The target is a bacterial phosphoesterase, or possibly one domain of it: MLHEHVRKIGIMSDSHDNLPAIRAAVDLFNSEKVDFVIHAGDLVAPFTAREMKKLNCPFEVVLGNNDGEILGLNRVYDGHVHLPPFELNLGGKNILVLHDGGLLQQIEEISGFDVIIYGHDHKANISEMRNGTLLINPGETGGWLYGSSTVCIYDVINDKAMIYDLSQF

The starting nanobody, numbered sequentially along its chain, is: QVQLQESGGGLVEAGGSLRLSCLGSGLISSIPLMGWFRQAPGKEREFVASIGRSGDSTNYADSVKGRFTISRDNAKNTVYLQMSSLKPEDTAVYYCAGLVPNEPSVWGQGTQVTVSS

Predicted structure:
């Protein structure tokens, strides 16, 4: 999947049916004029599409371990739902999207990717592998587990990612 | 580190108008998203309206569309909520809030709006 003119990528994960948190994420991404959104999994229910579809830009979703209504999700998201691993090119960056990043702690070499996006552990993280690959976990957008609702905006041009805390917004 | 202070609340008759103000202690022009929220007694806090840093991106809860207008004056470091056609159901404490990159969101202490029937 290829989108050459993307400059800002909105990244969210683990929204866990929190419609207010999804609304806050969408409002932020739209107001900051994000060009593309990636959801790294655990939406969970199809009704979450009601808020996600308010994005002013294209988006893709990678399924997480709690996304059990797969047929329903695929229908309401108009087929923009993928099994991990999912690969795409945005703004000239090769991006790998996982849900479970558990193996990333054990692997220092994943070649062919500029950015790896993951979720699952609900812990926001921006770090770099030894080979220069950027690792992004946007944290738990739903904010249920640790009380902090977060998303990330990745600036492709400047190669910089920032975490936004949406808690209660 | 921005602090927010709401003002302009009060008692107003149904059908009336009121303008809320949210003044920042630091520059609000750097805050990507500002919003108004409200909480009625015994209810959870709910979203009312939001506005982007440039002022051209706004969102409203369905219950206030067409009656409330959010606006932003960065020169005065203030966000406004113009409320019209007020109903008793709009009675609540109104809170201003903002998203700050890499920090927790900031919240004001609230201003009471009471709409009499």
């Amino acid at each position: 999947m290829l989108h050459e003119h993307v400059r800002k990528i909105g990244i969210m994960s683990d929204s866990h049916d929190n419609l207010p948190a999804i609304r806050a994420a969408v409002d932020l991404f739209n107001s900051e004029k994000v060009d593309f959104v990636i959801h790294a999994g655990d939406l969970v229910a199809p009704f979450t599409a009601r808020e996600m579809k308010k994005l002013n830009c294209p988006f893709e979703v990678v399924l997480g371990n709690n996304d059990g209504e797969i047929l329903g999700l695929n229908r309401v998201y108009d087929g923009h739902v993928h099994l991990p691993p999912f690969e795409l090119n945005l703004g000239g960056k090769n991006i790998l999207v996982l849900h479970d990043g558990g193996l990333l702690q054990q692997i220092e070499e994943i070649s062919g990717f500029d950015v790896i996006i993951y979720g699952h552990d609900h812990k926001a993280n921006i770090s770099e592998m030894r080979n220069g690959t950027l690792l992004i976990n946007p944290g738990e957008t739903g904010g249920w587990l640790y009380g902090s609702s977060t998303v990330c905006i990745y600036d492709v041009i400047n190669d910089k990612a920032m975490i936004y805390d949406l808690s209660q917004f | 580190q921005v602090q927010l202070q709401e003002s302009g609340g009060g008692l107003v008759e149904a059908g009336g108008s009121l303008r809320l103000s949210c003044l920042g202690s630091g520059l609000i022009s750097s805050i990507p998203l500002m919003g108004w929220f409200r909480q009625a007694p015994g209810k959870e806090r709910e979203f009312v309206a939001s506005i982007g840093r440039s002022g051209d991106s706004t969102n409203y809860a369905d219950s206030v569309k067409g009656r409330f207008t959010i606006s932003r004056d960065n020169a005065k470091n203030t966000v406004y909520l113009q409320m019209s056609s007020l109903k008793p159901e709009d009675t609540a404490v109104y809170y201003c809030a903002g998203l700050v990159p890499n920090e927790p969101s900031v919240w004001g202490q609230g201003t009471q709006v009471t709409v009499s029937s």

All structures and binding effects described here are computational predictions, with no experimental measurements behind them.

The first variant changes L to K at position 99 in the binder's CDR3, and computed binding goes down sharply. The leucine sits against target L28, L166 and F169, whereas the lysine variant has no reliable bound arrangement. Burying a charge among these nonpolar side chains is the likely cost. The starting design remains the parent sequence.

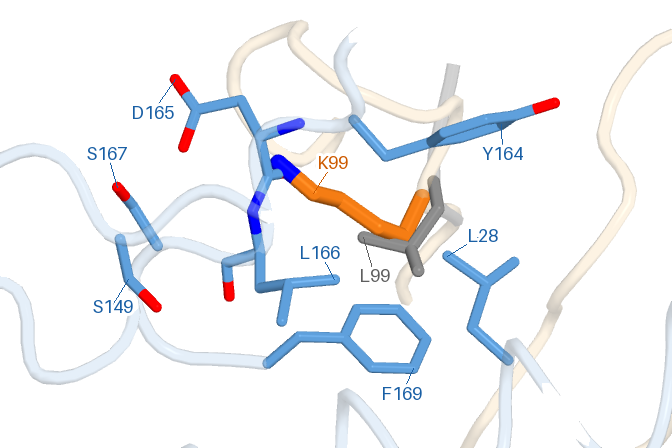
L to K at position 99, overlaid on the parent pose, with the old side chain gray, the new one orange and target residues including L28, L166 and F169 blue. These views use one predicted model apiece and draw its polar contacts as dashes; some don't hold up in repeat predictions, and the text doesn't count them.

Changing L to I at position 99 gives a better predicted binder. Isoleucine keeps the contacts with target L166 and F169 and trades L28 for Y164. It has the same size and hydrophobic character as leucine, so its different branching probably fits this patch better. The parent sequence now carries I99.

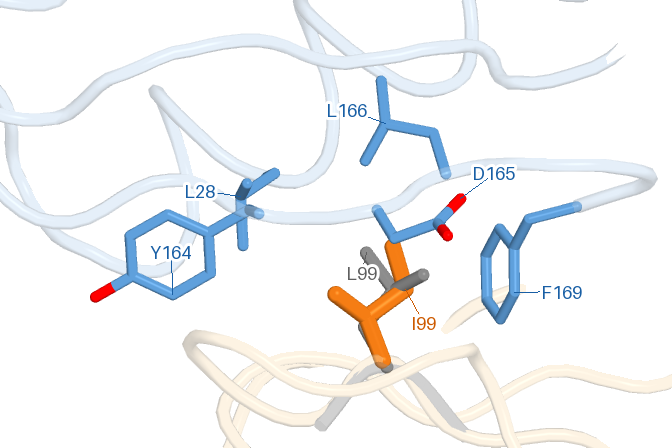
L to I at position 99, with target L28, Y164, L166 and F169.

With S to T at position 57 in CDR2, computed binding is essentially unchanged. Serine touches target S31, and threonine also reaches N30 and hydrogen bonds to K33. The added contacts bring no clear benefit, perhaps because water serves these polar groups equally well. The mutation is not kept.

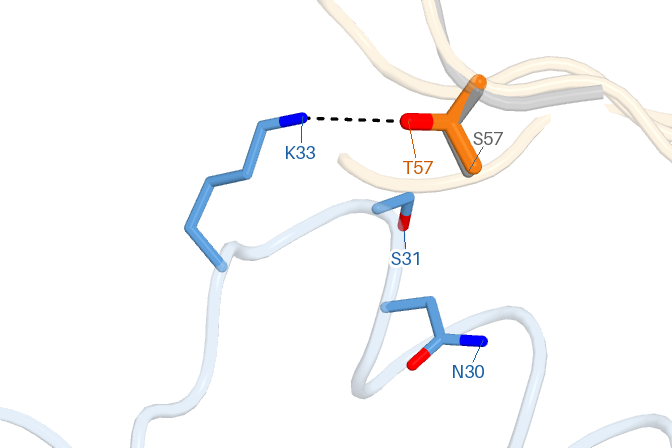
S to T at position 57, beside target N30, S31 and K33.

The mutation I to D at position 99 is strongly disfavored by the calculation. Isoleucine lies against target Y164, L166 and F169, but with aspartate the binder cannot be placed with confidence. As with lysine, a charge seems to suit this hydrophobic patch badly, and I99 stays.

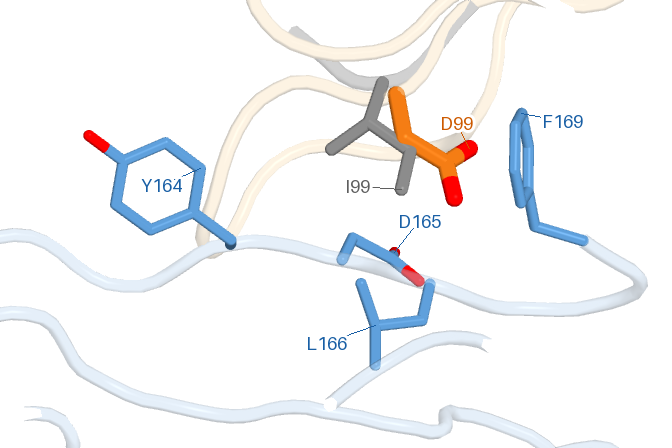
I to D at position 99, overlaid on the parent pose near target Y164, D165, L166 and F169.

Combining S to T at position 57 with V to L at position 100 in CDR3 leaves computed binding about level. T57 again contacts target N30, S31 and K33. Valine has no stable contact, and leucine only grazes target I163, Y164 and D165, while binder P32 loses a contact with target Y164. Neither mutation is carried forward.

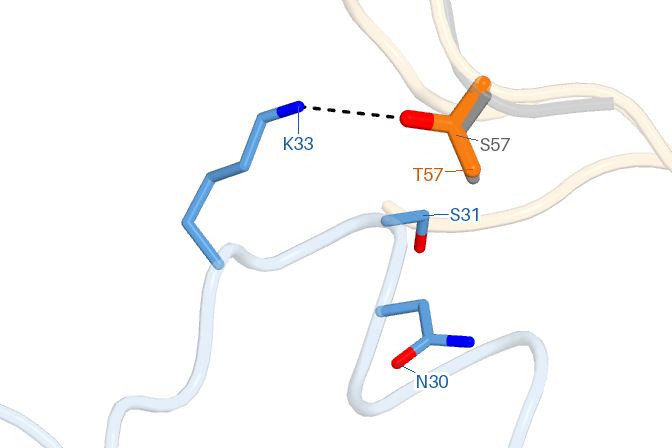
S to T at position 57 in the double variant, with target N30, S31 and K33.

Changing S to D at position 54 in CDR2 makes little difference to predicted binding. Neither residue makes a lasting contact with the target, so the new charge probably stays in water. The parent sequence keeps serine.

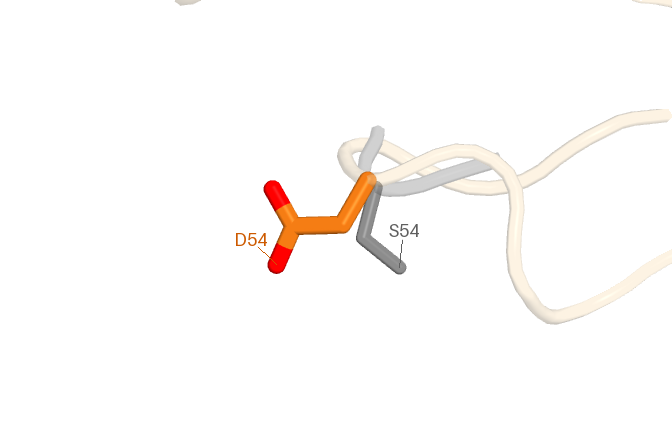
S to D at position 54, with no target residue near enough to be drawn.

The variant with I to F at position 99 is a much poorer predicted binder. Isoleucine's packing against target Y164, L166 and F169 gives way to an uncertain pose. Phenylalanine is hydrophobic too, so the difficulty is probably its larger, rigid ring. Of the residues tried here, the medium-sized aliphatic ones fare best, and I99 is retained.

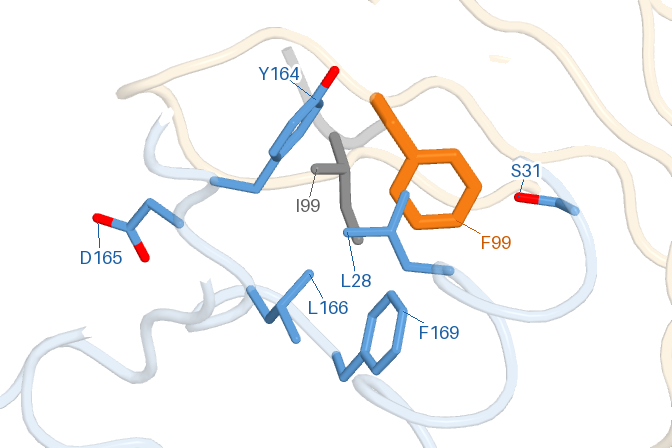
I to F at position 99, among target residues including L28, Y164, L166 and F169.

Pairing R to Y at position 53 in CDR2 with G to N at position 98 in CDR3 sends computed binding far down. In the parent, R53 forms a salt bridge with target E32 and G98 lightly brushes target F169. The variant yields no dependable complex and is dropped. Losing the charge pair or crowding the glycine site could each be responsible, and the two effects cannot be separated.

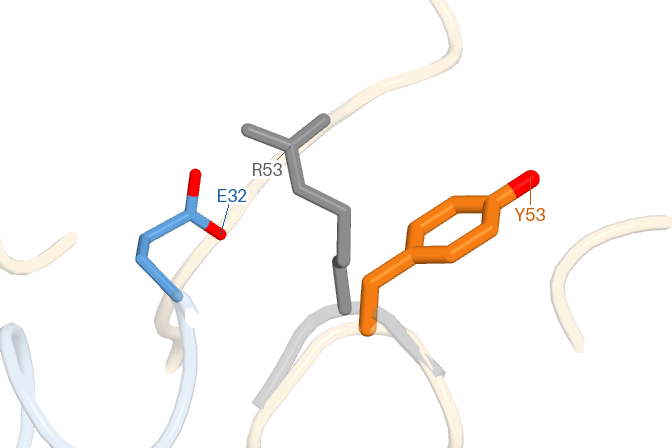
R to Y at position 53, overlaid on the parent pose beside target E32.

The calculation heavily disfavors N to E at position 59 in CDR2. Asparagine rests against target D27 and hydrogen bonds to it, while the glutamate variant has no well-defined placement. A plausible reason is that a longer, negative side chain replaces a hydrogen bond donor next to a target carboxylate. N59 stays.

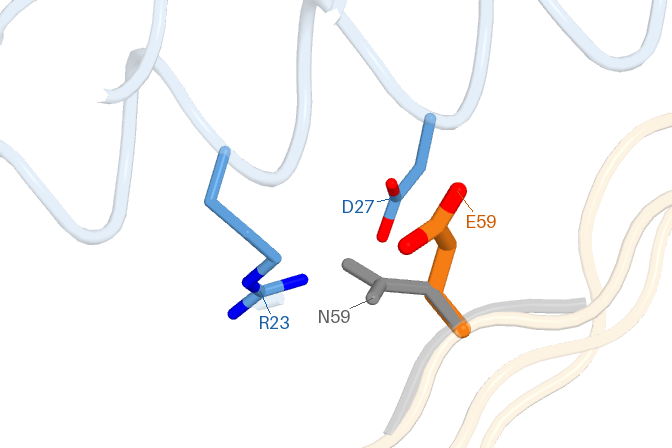
N to E at position 59, overlaid on the parent pose near target R23 and D27.

With E to S at position 103 and S to P at position 105, both in CDR3, computed binding goes up. Residue 103 only skims target D165 before and after. At 105, a hydrogen bond to the backbone of target S167 is replaced by proline packing along D165, L166 and S167. Binder N102 loses its side-chain hydrogen bond to target I163, though the bond between their backbones remains. Proline may add packing and stiffen the loop, and removing glutamate may ease repulsion from target D165, but neither mutation is tested alone. Both enter the parent sequence.

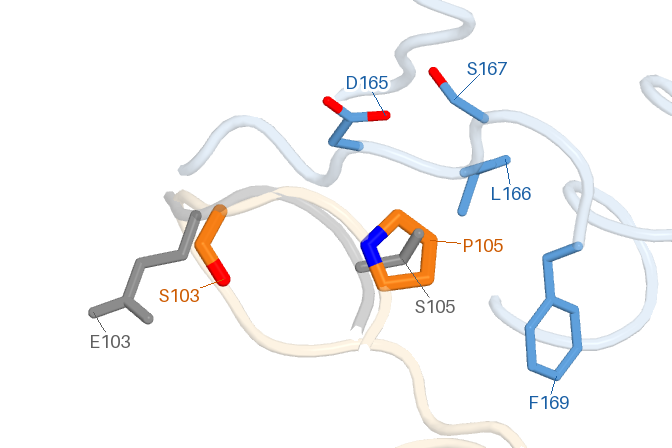
E to S at position 103 and S to P at position 105, with target D165, L166, S167 and F169.

Changing P to R at position 32 in CDR1 makes a far poorer predicted binder. Proline nestles against target L28 and E32, and its backbone hydrogen bonds to target S31. With arginine, no trustworthy pose emerges. Although target E32 offers an opposite charge, the site probably lacks room for so long a side chain, and the loop may depend on proline's rigidity. P32 is kept.

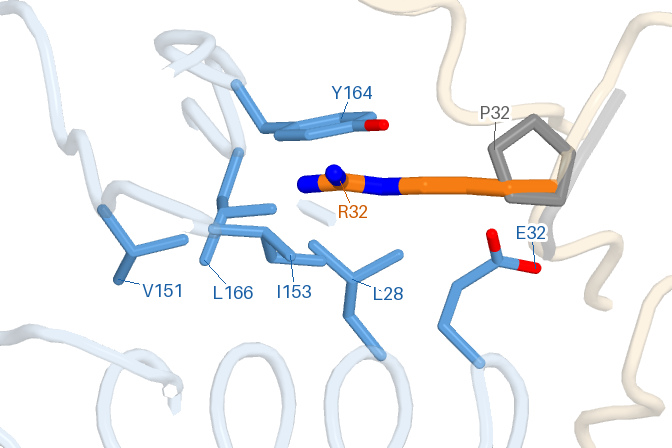
P to R at position 32, overlaid on the parent pose near target L28, E32, I153 and Y164.

After the mutation P to L at position 105, computed binding goes down. Leucine keeps target L166 and reaches F169, but gives up D165 and S167. Elsewhere, binder S50 gains a contact with target F169 and binder N102 regains its side-chain bond to target I163. In the binder's framework, however, R45 loses a hydrogen bond to target Q168 and W107 comes away from F169. Leucine seems to disturb how the target's C-terminal end is seated, and proline stays.

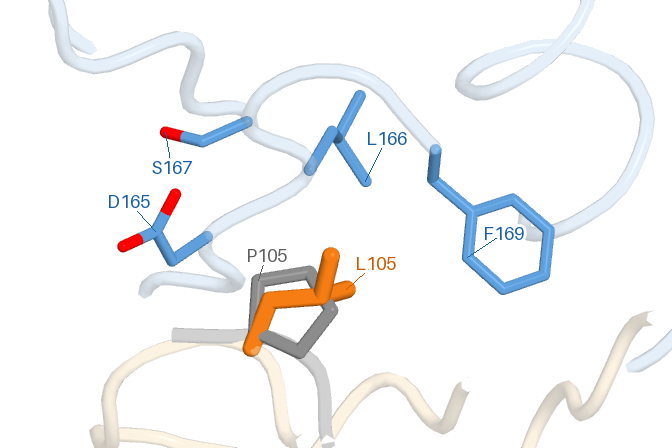
P to L at position 105, alongside target D165, L166, S167 and F169.

The calculation is largely indifferent to D to E at position 56 in CDR2. Aspartate forms a salt bridge with target K33, whereas the longer glutamate makes only glancing contact with it. This suggests that the exact geometry of the charge pair matters little. The parent sequence retains D56.

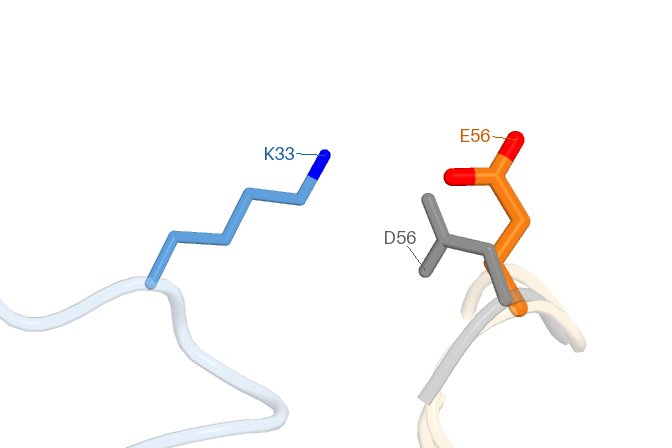
D to E at position 56, next to target K33.

The variant combining L to R at position 33 in CDR1 with S to R at position 50 in CDR2 is strongly disfavored by the calculation. In the parent, L33 lies against target D27, L28 and F169, and S50 hydrogen bonds to D27. The double variant has no convincing bound pose and is set aside. Either arginine could overcrowd this region or bury a charge, outweighing any attraction to target D27.

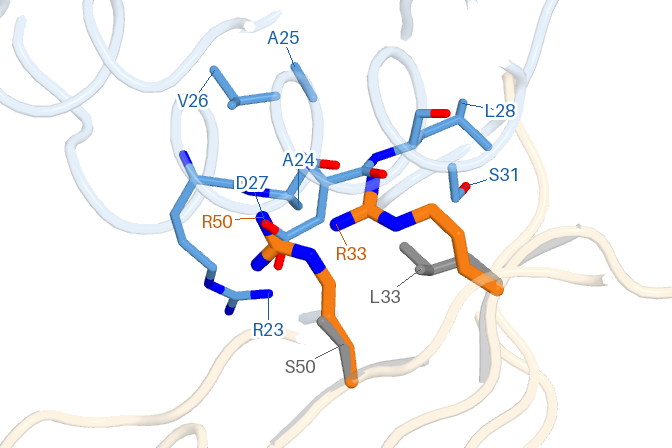
L to R at position 33 and S to R at position 50, overlaid on the parent pose near target R23, A24, D27 and L28.

With N to T at position 59 and P to D at position 104 in CDR3, computed binding goes down steeply. The parent's N59 bonds to and packs against target D27, and its P104 just reaches target D165, but the variant's contacts cannot be reliably assigned. Threonine may be too short for the hydrogen bond, or aspartate may loosen the loop and repel target D165. Either could account for the result, and neither is kept.

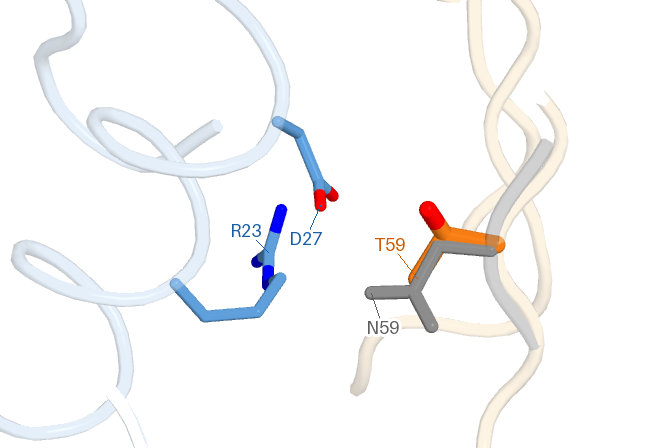
N to T at position 59, overlaid on the parent pose beside target R23 and D27.

Changing P to W at position 105 produces a much poorer predicted binder. Proline's contacts with target D165, L166 and S167 give way to a poorly defined complex. Together with the leucine result, this suggests that the penalty grows with side-chain bulk here. P105 remains.

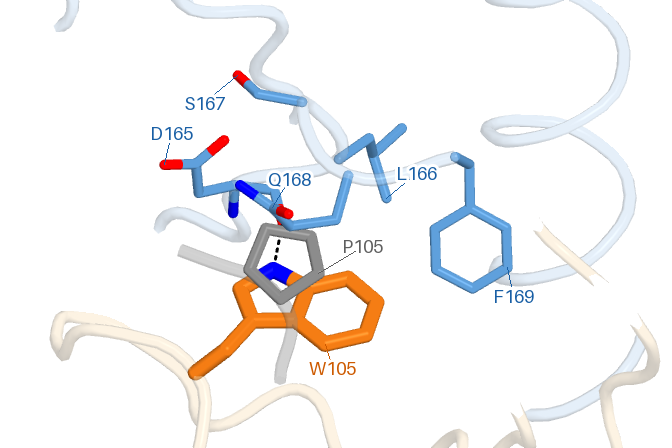
P to W at position 105, with target residues D165 through F169.

The best design overall carries L to I at position 99, E to S at position 103 and S to P at position 105. It is a far better predicted binder than the starting nanobody, and its interface is modelled with confidence. Its sequence is: QVQLQESGGGLVEAGGSLRLSCLGSGLISSIPLMGWFRQAPGKEREFVASIGRSGDSTNYADSVKGRFTISRDNAKNTVYLQMSSLKPEDTAVYYCAGIVPNSPPVWGQGTQVTVSS

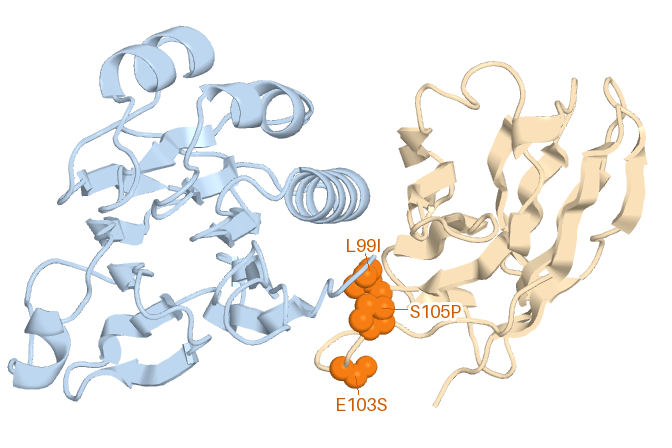
The whole final complex, with the target pale blue, the binder pale orange and the side chains that differ from the start as orange spheres.

The predictions favor a binder that covers the target's hydrophobic patch of L28, Y164, L166 and F169 with closely fitting nonpolar side chains. Binder position 99 does best with isoleucine, ahead of leucine, and P32 and L33 share the same patch. Binder F37, A97 and W107 also pack around target F169, although these positions are not varied. Along the target's C-terminal stretch, binder P101 meets M162 and Y164, and binder N102 pairs with the backbone of I163. Position 105 favors a compact residue, with proline alongside S103 the best combination tried.

On the target's helix, the preferred models keep the small, neutral binder residues S50 and N59 hydrogen bonded to D27, and binder R53 paired with E32. Of these, only N59 is tested on its own. The mutations tried at binder positions 54, 56, 57 and 100 make little predicted difference, even where they add contacts. The calculations argue against a charge or an aromatic ring at 99, arginine at 32 or at 33 and 50 together, glutamate at 59, and bulky side chains at 105.